The target is a pseudouridine synthase RsuA/RluA-like domain-containing protein from Candidatus Magasanikbacteria.

Target sequence: METKPQKNPKIYIALNKPVDYSVSTDGEQNLLVSDLIIKENYAGNYNKDLNAKDYFINAPDKDSEGLAILTNDQGASAWFARLYCEYELTIGRPLIRDAKKVLEAGMNIDGEFFPGIKIKREFNKGKRTIITINLKGKETRIRRMFGRLGYNISIIRRTKIGKLKLGTLPVGKWQLAKKEEVV

Starting nanobody, numbered sequentially along the chain: QVQLVESGGGSVQAGGSLRLSCAASGSTSRIAMMGWFRQAPGKEREGVAALILHVRKTYYADSVKGRFTVSLDNAKNTVYLQMNSLKPEDTALYYCAASDRAPKNLLEPENYAYWGQGTQVTVSA

Computed backbone of the complex, before any changes:
């Protein structure tokens, strides 16, 4: 009779990452995304203890905020790479029509082509404009593309990874998710 | 904007205790850290204790370690400073401060964007 080795259950963590937290240290930053996975930050009725020490992490950049995923799923790097993410950007003025066209068509910056960013919504709120975008790949191109066009972004918040929405998850809190809620 | 209101100051004899409170209101969801500072007459403002909110890490000046404890009540958006074994040299105007950034040096006043009005603590010999 053949017995299968026991497997650790695959766990998927959704986190609302605050600004200033990084995935890894560069020797200058002591605030790690993994440090937020403590029972006091669980967004459930009761504290939940979970050790996420060696998990795969994909999180907004240090100066950005919002939805992050942590998981012990060893395939996560591969399936995450195929996902589109949504971001909300706060800028100081509305996008002019020509800027929107350039962002959606793609841009050459310093000899490198940056693929277009889909603009899903634009909403003006007082002196601020909230832009919802969808993109695949590295977040860092967002600031470069908008900055090239003269738009300084004060807030970048990731609101969706694949099918998984940030929803009402409070800043700094985490909850469990299922792979099928993401992919 | 964040508004900070301190309370709980007063006069006490050496060896006594006081608990200071700092209630935060306004746009508080982005606050990353809170700190307590103090300023005695003729001296510069100095850091006393700090709390990084989301990881609940606390830091203390050497002069108050073991005597002062900072804590957080998330439900009330309130940070406390429990001060025990008070000494006359603890006499000062105590300020609560907050930042929407969490830089490495938590006890430096220049790293805090929002300040309360202060509450006086007087410790008599």

Every structure and binding outcome here comes from prediction, and none has been measured.

Consider Ser29Asn, in the binder's CDR1, where serine only grazes the target's Val171. Predicted affinity is neither raised nor lowered, so the starting design remains the parent sequence. Asparagine grazes the same valine, suggesting that this position contributes little.

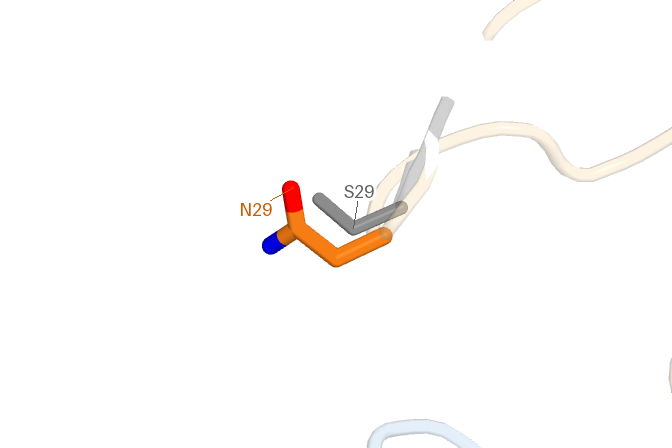
Ser29Asn, with the old side chain gray and the new one orange; target residues, blue in these close-ups, are too distant to appear here. Here and below, any dashes link polar atoms that lie close in one sampled model; only those that persist from model to model count as bonds in the text.

The next mutant pairs Ile52Asp with Val55Thr in CDR2. Ile52 rests on the target's Leu31, and Val55 on its Tyr21, Asp35 and Leu36. The swap leaves a stronger predicted binder, and both mutations enter the parent sequence. Asp52 hydrogen-bonds to Tyr21, while Thr55 stays against Asp35 and Leu36. The binder's His54 and Ala102 also settle against Tyr21. Giving that tyrosine a polar partner may help, though the two mutations' effects are not separated.

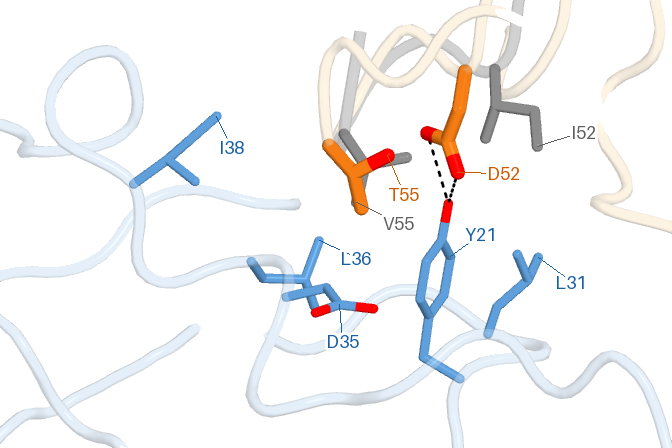
Ile52Asp and Val55Thr with target Tyr21, Leu31, Asp35, Leu36 and Ile38.

Arg56His changes a CDR2 arginine that lies against the target's Ile38, close to the like charge of its Lys173. The model indicates impaired binding, and Arg56 stays. Histidine touches the target's Glu40 instead. Arginine's long reach to Ile38 may be worth more than relief from the nearby positive charge.

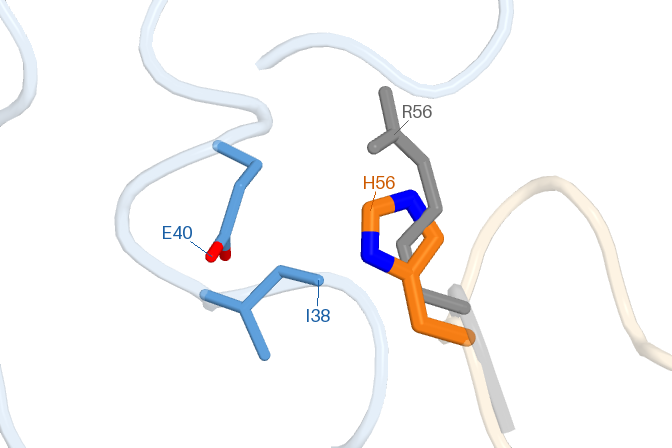
Arg56His with target Ile38 and Glu40.

His54Tyr and Lys104Phe come together. In CDR2, His54 sits among the target's Pro18, Tyr21, Leu36 and Val171, with a backbone hydrogen bond to Asn41; in CDR3, Lys104 leans on the target's Gln29. This form is predicted to perform on a par with the parent sequence and is not kept. Tyr54 preserves histidine's contacts and adds the target's Gly172, while Phe104 finds no lasting partner. A gain and a loss may be cancelling.

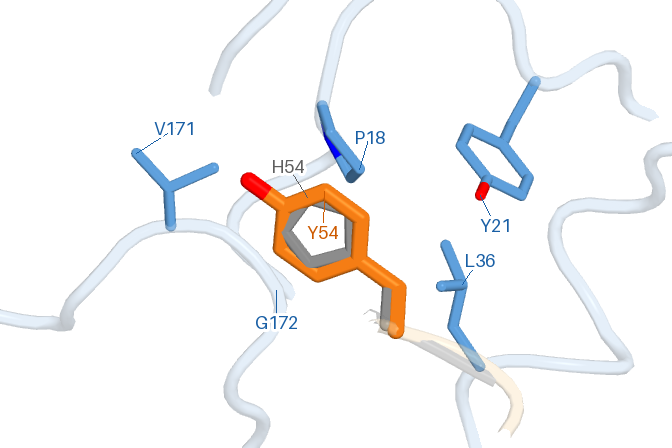
His54Tyr with target Pro18, Tyr21, Leu36, Val171 and Gly172.

Consider Arg101Leu with Lys104His, both in CDR3. Arg101 forms a salt bridge with the target's Asp20, and Lys104 touches its Gln29. Predicted affinity falls sharply, and the pair is dropped. The model cannot place this mutant reliably, so its contacts are unknown. Removing two positive charges, one of them paired with Asp20, is a plausible cause.

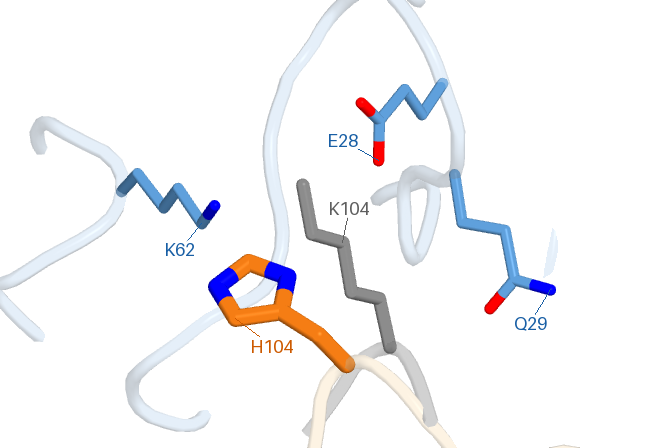
Lys104His with target Glu28, Gln29 and Lys62.

His54Tyr now comes alone, replacing the ring that sits among the target's Pro18, Tyr21, Leu36 and Val171. It yields a stronger predicted binder and joins the parent sequence. Tyrosine again reaches Gly172 and keeps the backbone bond to Asn41, and the binder's Arg56 is no longer close to the target's Lys173. The larger ring probably fills this mostly nonpolar patch better. By inference, Lys104Phe offset that benefit earlier.

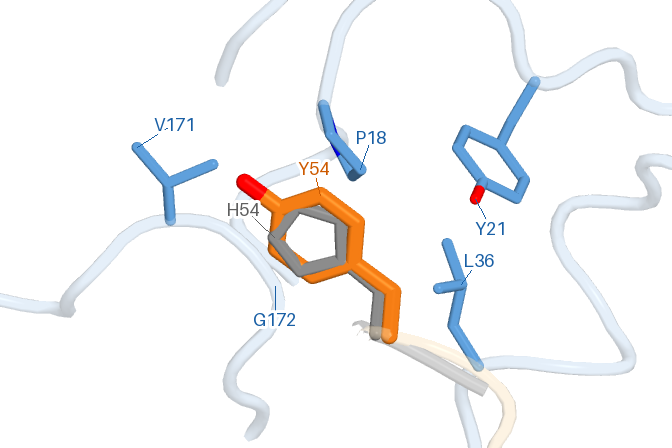
His54Tyr with target Pro18, Tyr21, Leu36, Val171 and Gly172.

Asp52Ser shortens the binder side chain that hydrogen-bonds to the target's Tyr21. The prediction is impaired binding, so Asp52 stays. Serine hardly reaches Tyr21, and the binder's Ala102 and Arg56 lose their hold on Tyr21 and Ile38, respectively. Polarity alone seems insufficient: aspartate's length and carboxylate probably make it the better hydrogen-bond acceptor here.

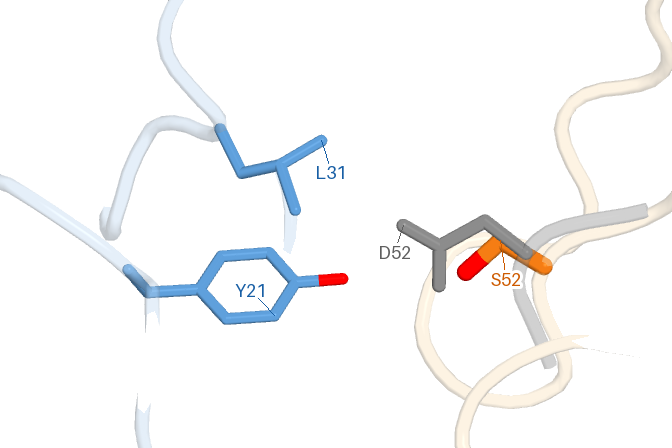
Asp52Ser with target Tyr21 and Leu31.

Tyr54Trp and Lys57Arg enlarge two CDR2 residues. Tyr54 covers the target patch around Pro18, and Lys57 lies against the target's Asp35, forming a salt bridge. The mutant is predicted to perform far worse than the parent sequence and is discarded. Tryptophan retains tyrosine's contacts. Arginine keeps the bridge and hydrogen-bonds to the target's Asn30 backbone, though it no longer packs against Asp35. These contacts do not explain so large a loss, and neither mutation can be singled out.

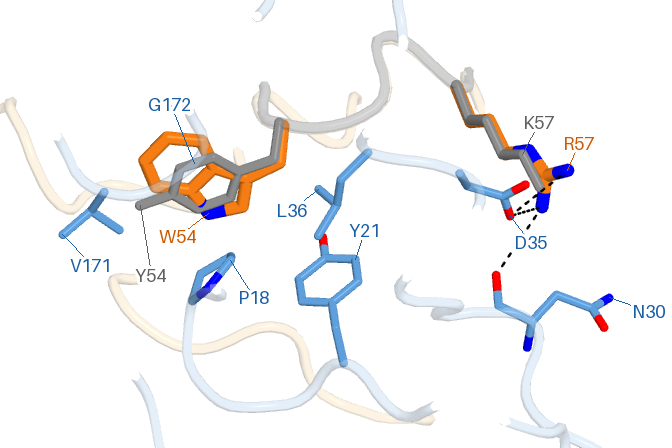
Tyr54Trp and Lys57Arg with target Pro18, Tyr21, Asn30, Asp35, Leu36 and Gly172.

Consider Tyr54Phe, which removes the hydroxyl from the ring touching the target's Pro18, Tyr21, Leu36, Val171 and Gly172. Predicted affinity is about unchanged, and tyrosine is retained. Phenylalanine makes the same contacts, including the backbone bond to Asn41, so the ring appears to do the work.

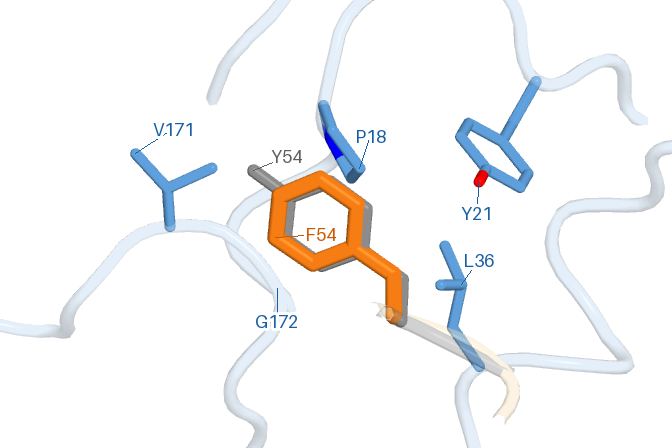
Tyr54Phe with target Pro18, Tyr21, Leu36, Val171 and Gly172.

Ala102Asp alters a CDR3 alanine that nestles against the target's Asp20 and Tyr21, with a backbone hydrogen bond to Asp20. The swap leaves a much weaker predicted binder and is rejected. No dependable binding arrangement emerges. A larger, negative side chain beside Asp20 would probably bring both crowding and repulsion.

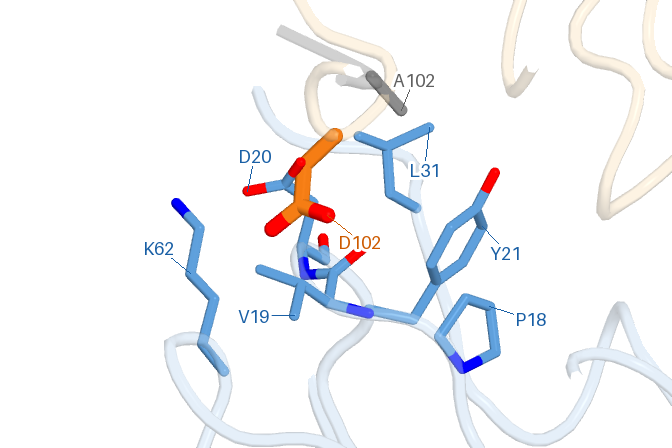
Ala102Asp, overlaid on the parent sequence's pose, with target Pro18, Val19, Asp20, Tyr21, Leu31 and Lys62.

Arg101Leu, on its own, replaces the binder's salt-bridge partner for the target's Asp20. Modelled binding is severely impaired, and Arg101 stays. Leucine merely brushes Asp20 and cannot pair with its charge. The bridge therefore looks like a main anchor, and its loss could account for the earlier result with Lys104His.

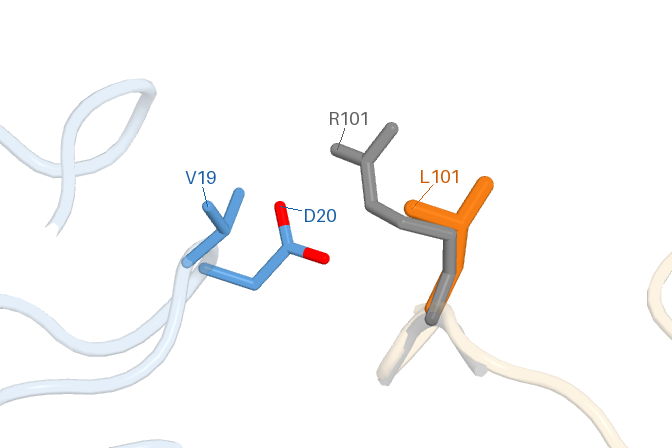
Arg101Leu with target Val19 and Asp20.

Pro103Tyr changes a CDR3 proline in only faint contact with the target's Leu31. This form is predicted to perform better than the parent sequence and takes its place. Tyrosine itself only skims the target's Asn30 and Leu31, but the binder's neighboring Lys104 gains a backbone hydrogen bond to Asn30. The benefit may be indirect, with the loop settling differently once proline's constraint is gone.

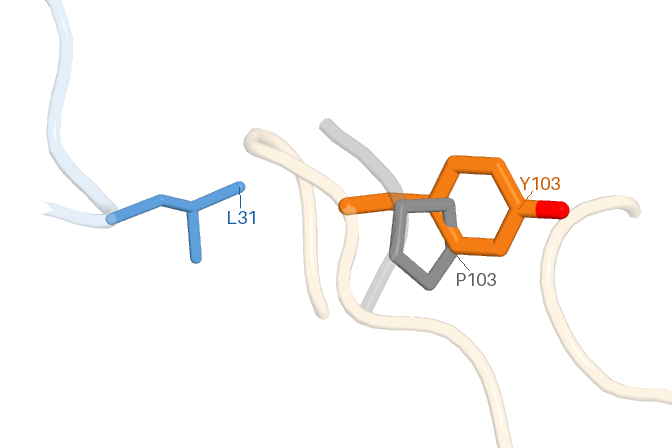
Pro103Tyr with target Leu31.

Consider Ala102Asn, at the alanine tucked against the target's Asp20 and Tyr21. Predicted affinity is lowered, and alanine is kept. Asparagine preserves the backbone bond to Asp20, hydrogen-bonds to Tyr21 and touches Leu31. However, alanine's snug packing disappears, as does the bond from binder Lys104 to target Asn30. With both aspartate and asparagine faring worse, this spot probably suits a small side chain.

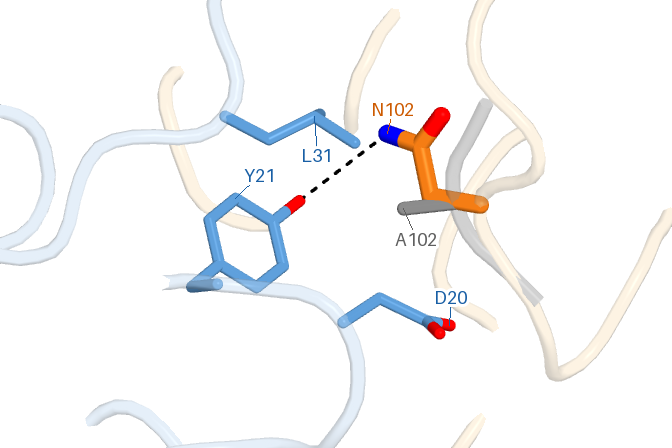
Ala102Asn with target Asp20, Tyr21 and Leu31.

Tyr54Phe returns, now alongside Tyr103, at the ring that spans the target's Pro18, Leu36 and their neighbors. It leaves an about equally good predicted binder, and the parent sequence is unchanged. The ring's contacts persist, and the binder's Asp52 now packs against the target's Tyr21. Again the hydroxyl seems dispensable.

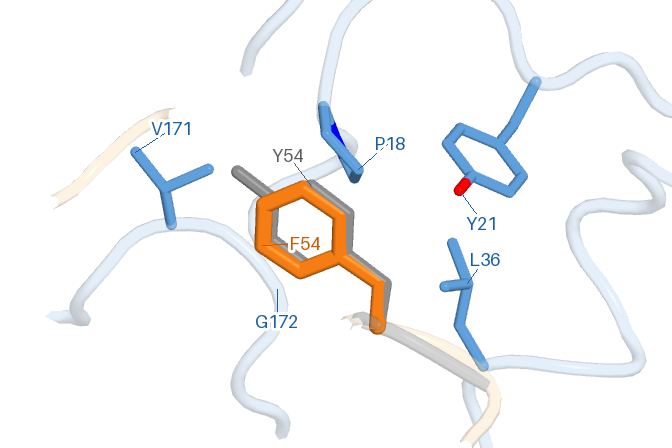
Tyr54Phe with target Pro18, Tyr21, Leu36, Val171 and Gly172.

Tyr59Met replaces a CDR2 tyrosine that just brushes the target's Asn30. The model reports essentially unaltered binding, and Tyr59 stays. Methionine makes no persistent contact, as fits a peripheral position. The backbone bond from binder Lys104 to Asn30 also disappears, a warning against treating that bond as decisive.

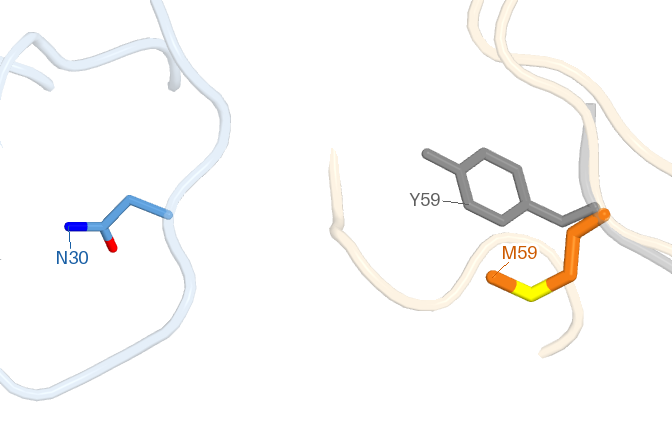
Tyr59Met with target Asn30.

Tyr54His restores the original residue where tyrosine reaches across the target from Pro18 to Gly172. This form is predicted to perform worse than the parent sequence and is set aside. Histidine loses Gly172, the binder's Arg56 is again near the target's Lys173, and Lys104 releases the target's Asn30. The reversal supports a preference for a six-membered ring over the smaller, more polar imidazole.

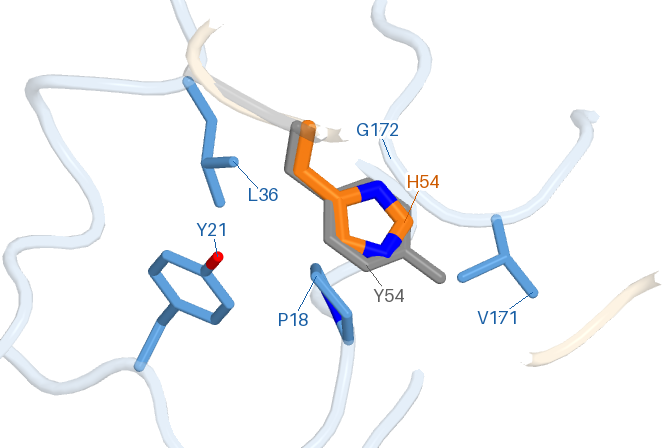
Tyr54His with target Pro18, Tyr21, Leu36, Val171 and Gly172.

Consider Asp52Ile with Tyr54Leu. Both existing residues engage the target's Tyr21, Asp52 by a hydrogen bond and Tyr54 as part of its broad packing. Predicted affinity drops steeply, and neither mutation is kept. Isoleucine returns to the target's Leu31, while leucine holds Pro18, Leu36 and the backbone bond to Asn41 but loses Tyr21, Val171 and Gly172. Farther away, binder Arg30 loses its salt bridge to target Glu65, and binder Ala102 its backbone bond to target Asp20. Together the mutations seem to loosen the whole interface.

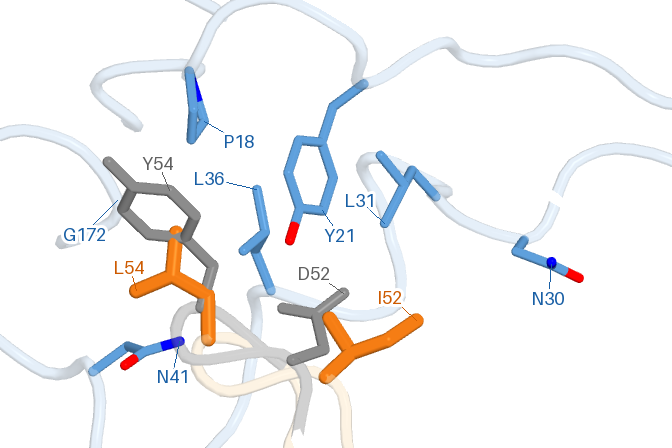
Asp52Ile and Tyr54Leu with target Pro18, Tyr21, Asn30, Leu31, Leu36, Asn41 and Gly172.

Tyr103Ile replaces the CDR3 ring that skims the target's Asn30 and Leu31. The swap gives a weaker predicted binder, so Tyr103 stays. Isoleucine grazes only Leu31, and the binder's Lys104 loses its backbone bond to Asn30. Simply removing proline may therefore not be enough. Tyrosine may favor a useful loop shape, but these light contacts leave the reason uncertain.

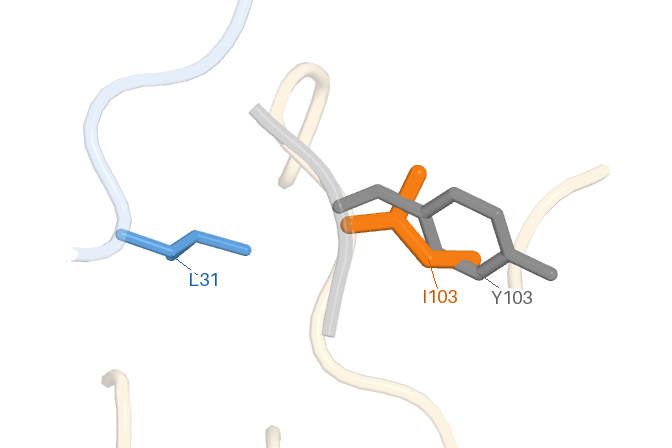
Tyr103Ile with target Leu31.

The best design overall carries Ile52Asp, His54Tyr, Val55Thr and Pro103Tyr. It is predicted to bind far better than the starting nanobody, with a confidently modelled interface.

Final sequence: QVQLVESGGGSVQAGGSLRLSCAASGSTSRIAMMGWFRQAPGKEREGVAALDLYTRKTYYADSVKGRFTVSLDNAKNTVYLQMNSLKPEDTALYYCAASDRAYKNLLEPENYAYWGQGTQVTVSA

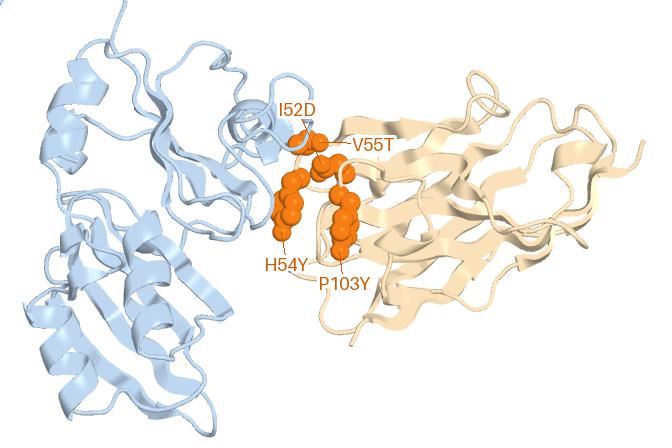
The final complex, with the target pale blue, the binder pale orange and the side chains that differ from the start as orange spheres.

The predictions favor a binder that grips the target's Asp20 and Tyr21 loop with both CDR2 and CDR3. In CDR3, that means arginine at 101 to pair with Asp20, a small alanine at 102 to fit against Asp20 and Tyr21, and tyrosine at 103. In CDR2, it means aspartate at 52 to hydrogen-bond with Tyr21, and tyrosine or phenylalanine at 54 to cover Pro18, Tyr21, Leu36, Val171 and Gly172.

Around this core, the favored design sets Arg56 against the target's Ile38 and Glu40, and Lys104 against its Asn30 and Leu31. Thr55 and Lys57 meet the target's Asp35, and Arg30 pairs with its Glu65, although no mutant isolates these three binder residues. Binder positions 29 and 59 tolerate the changes tried.

The predictions disfavor losing the charge at 101, placing a larger polar or acidic residue at 102, shortening 52 to serine, and using histidine at 54 or 56 or isoleucine at 103. They also count against Trp54 combined with Arg57, and Ile52 combined with Leu54.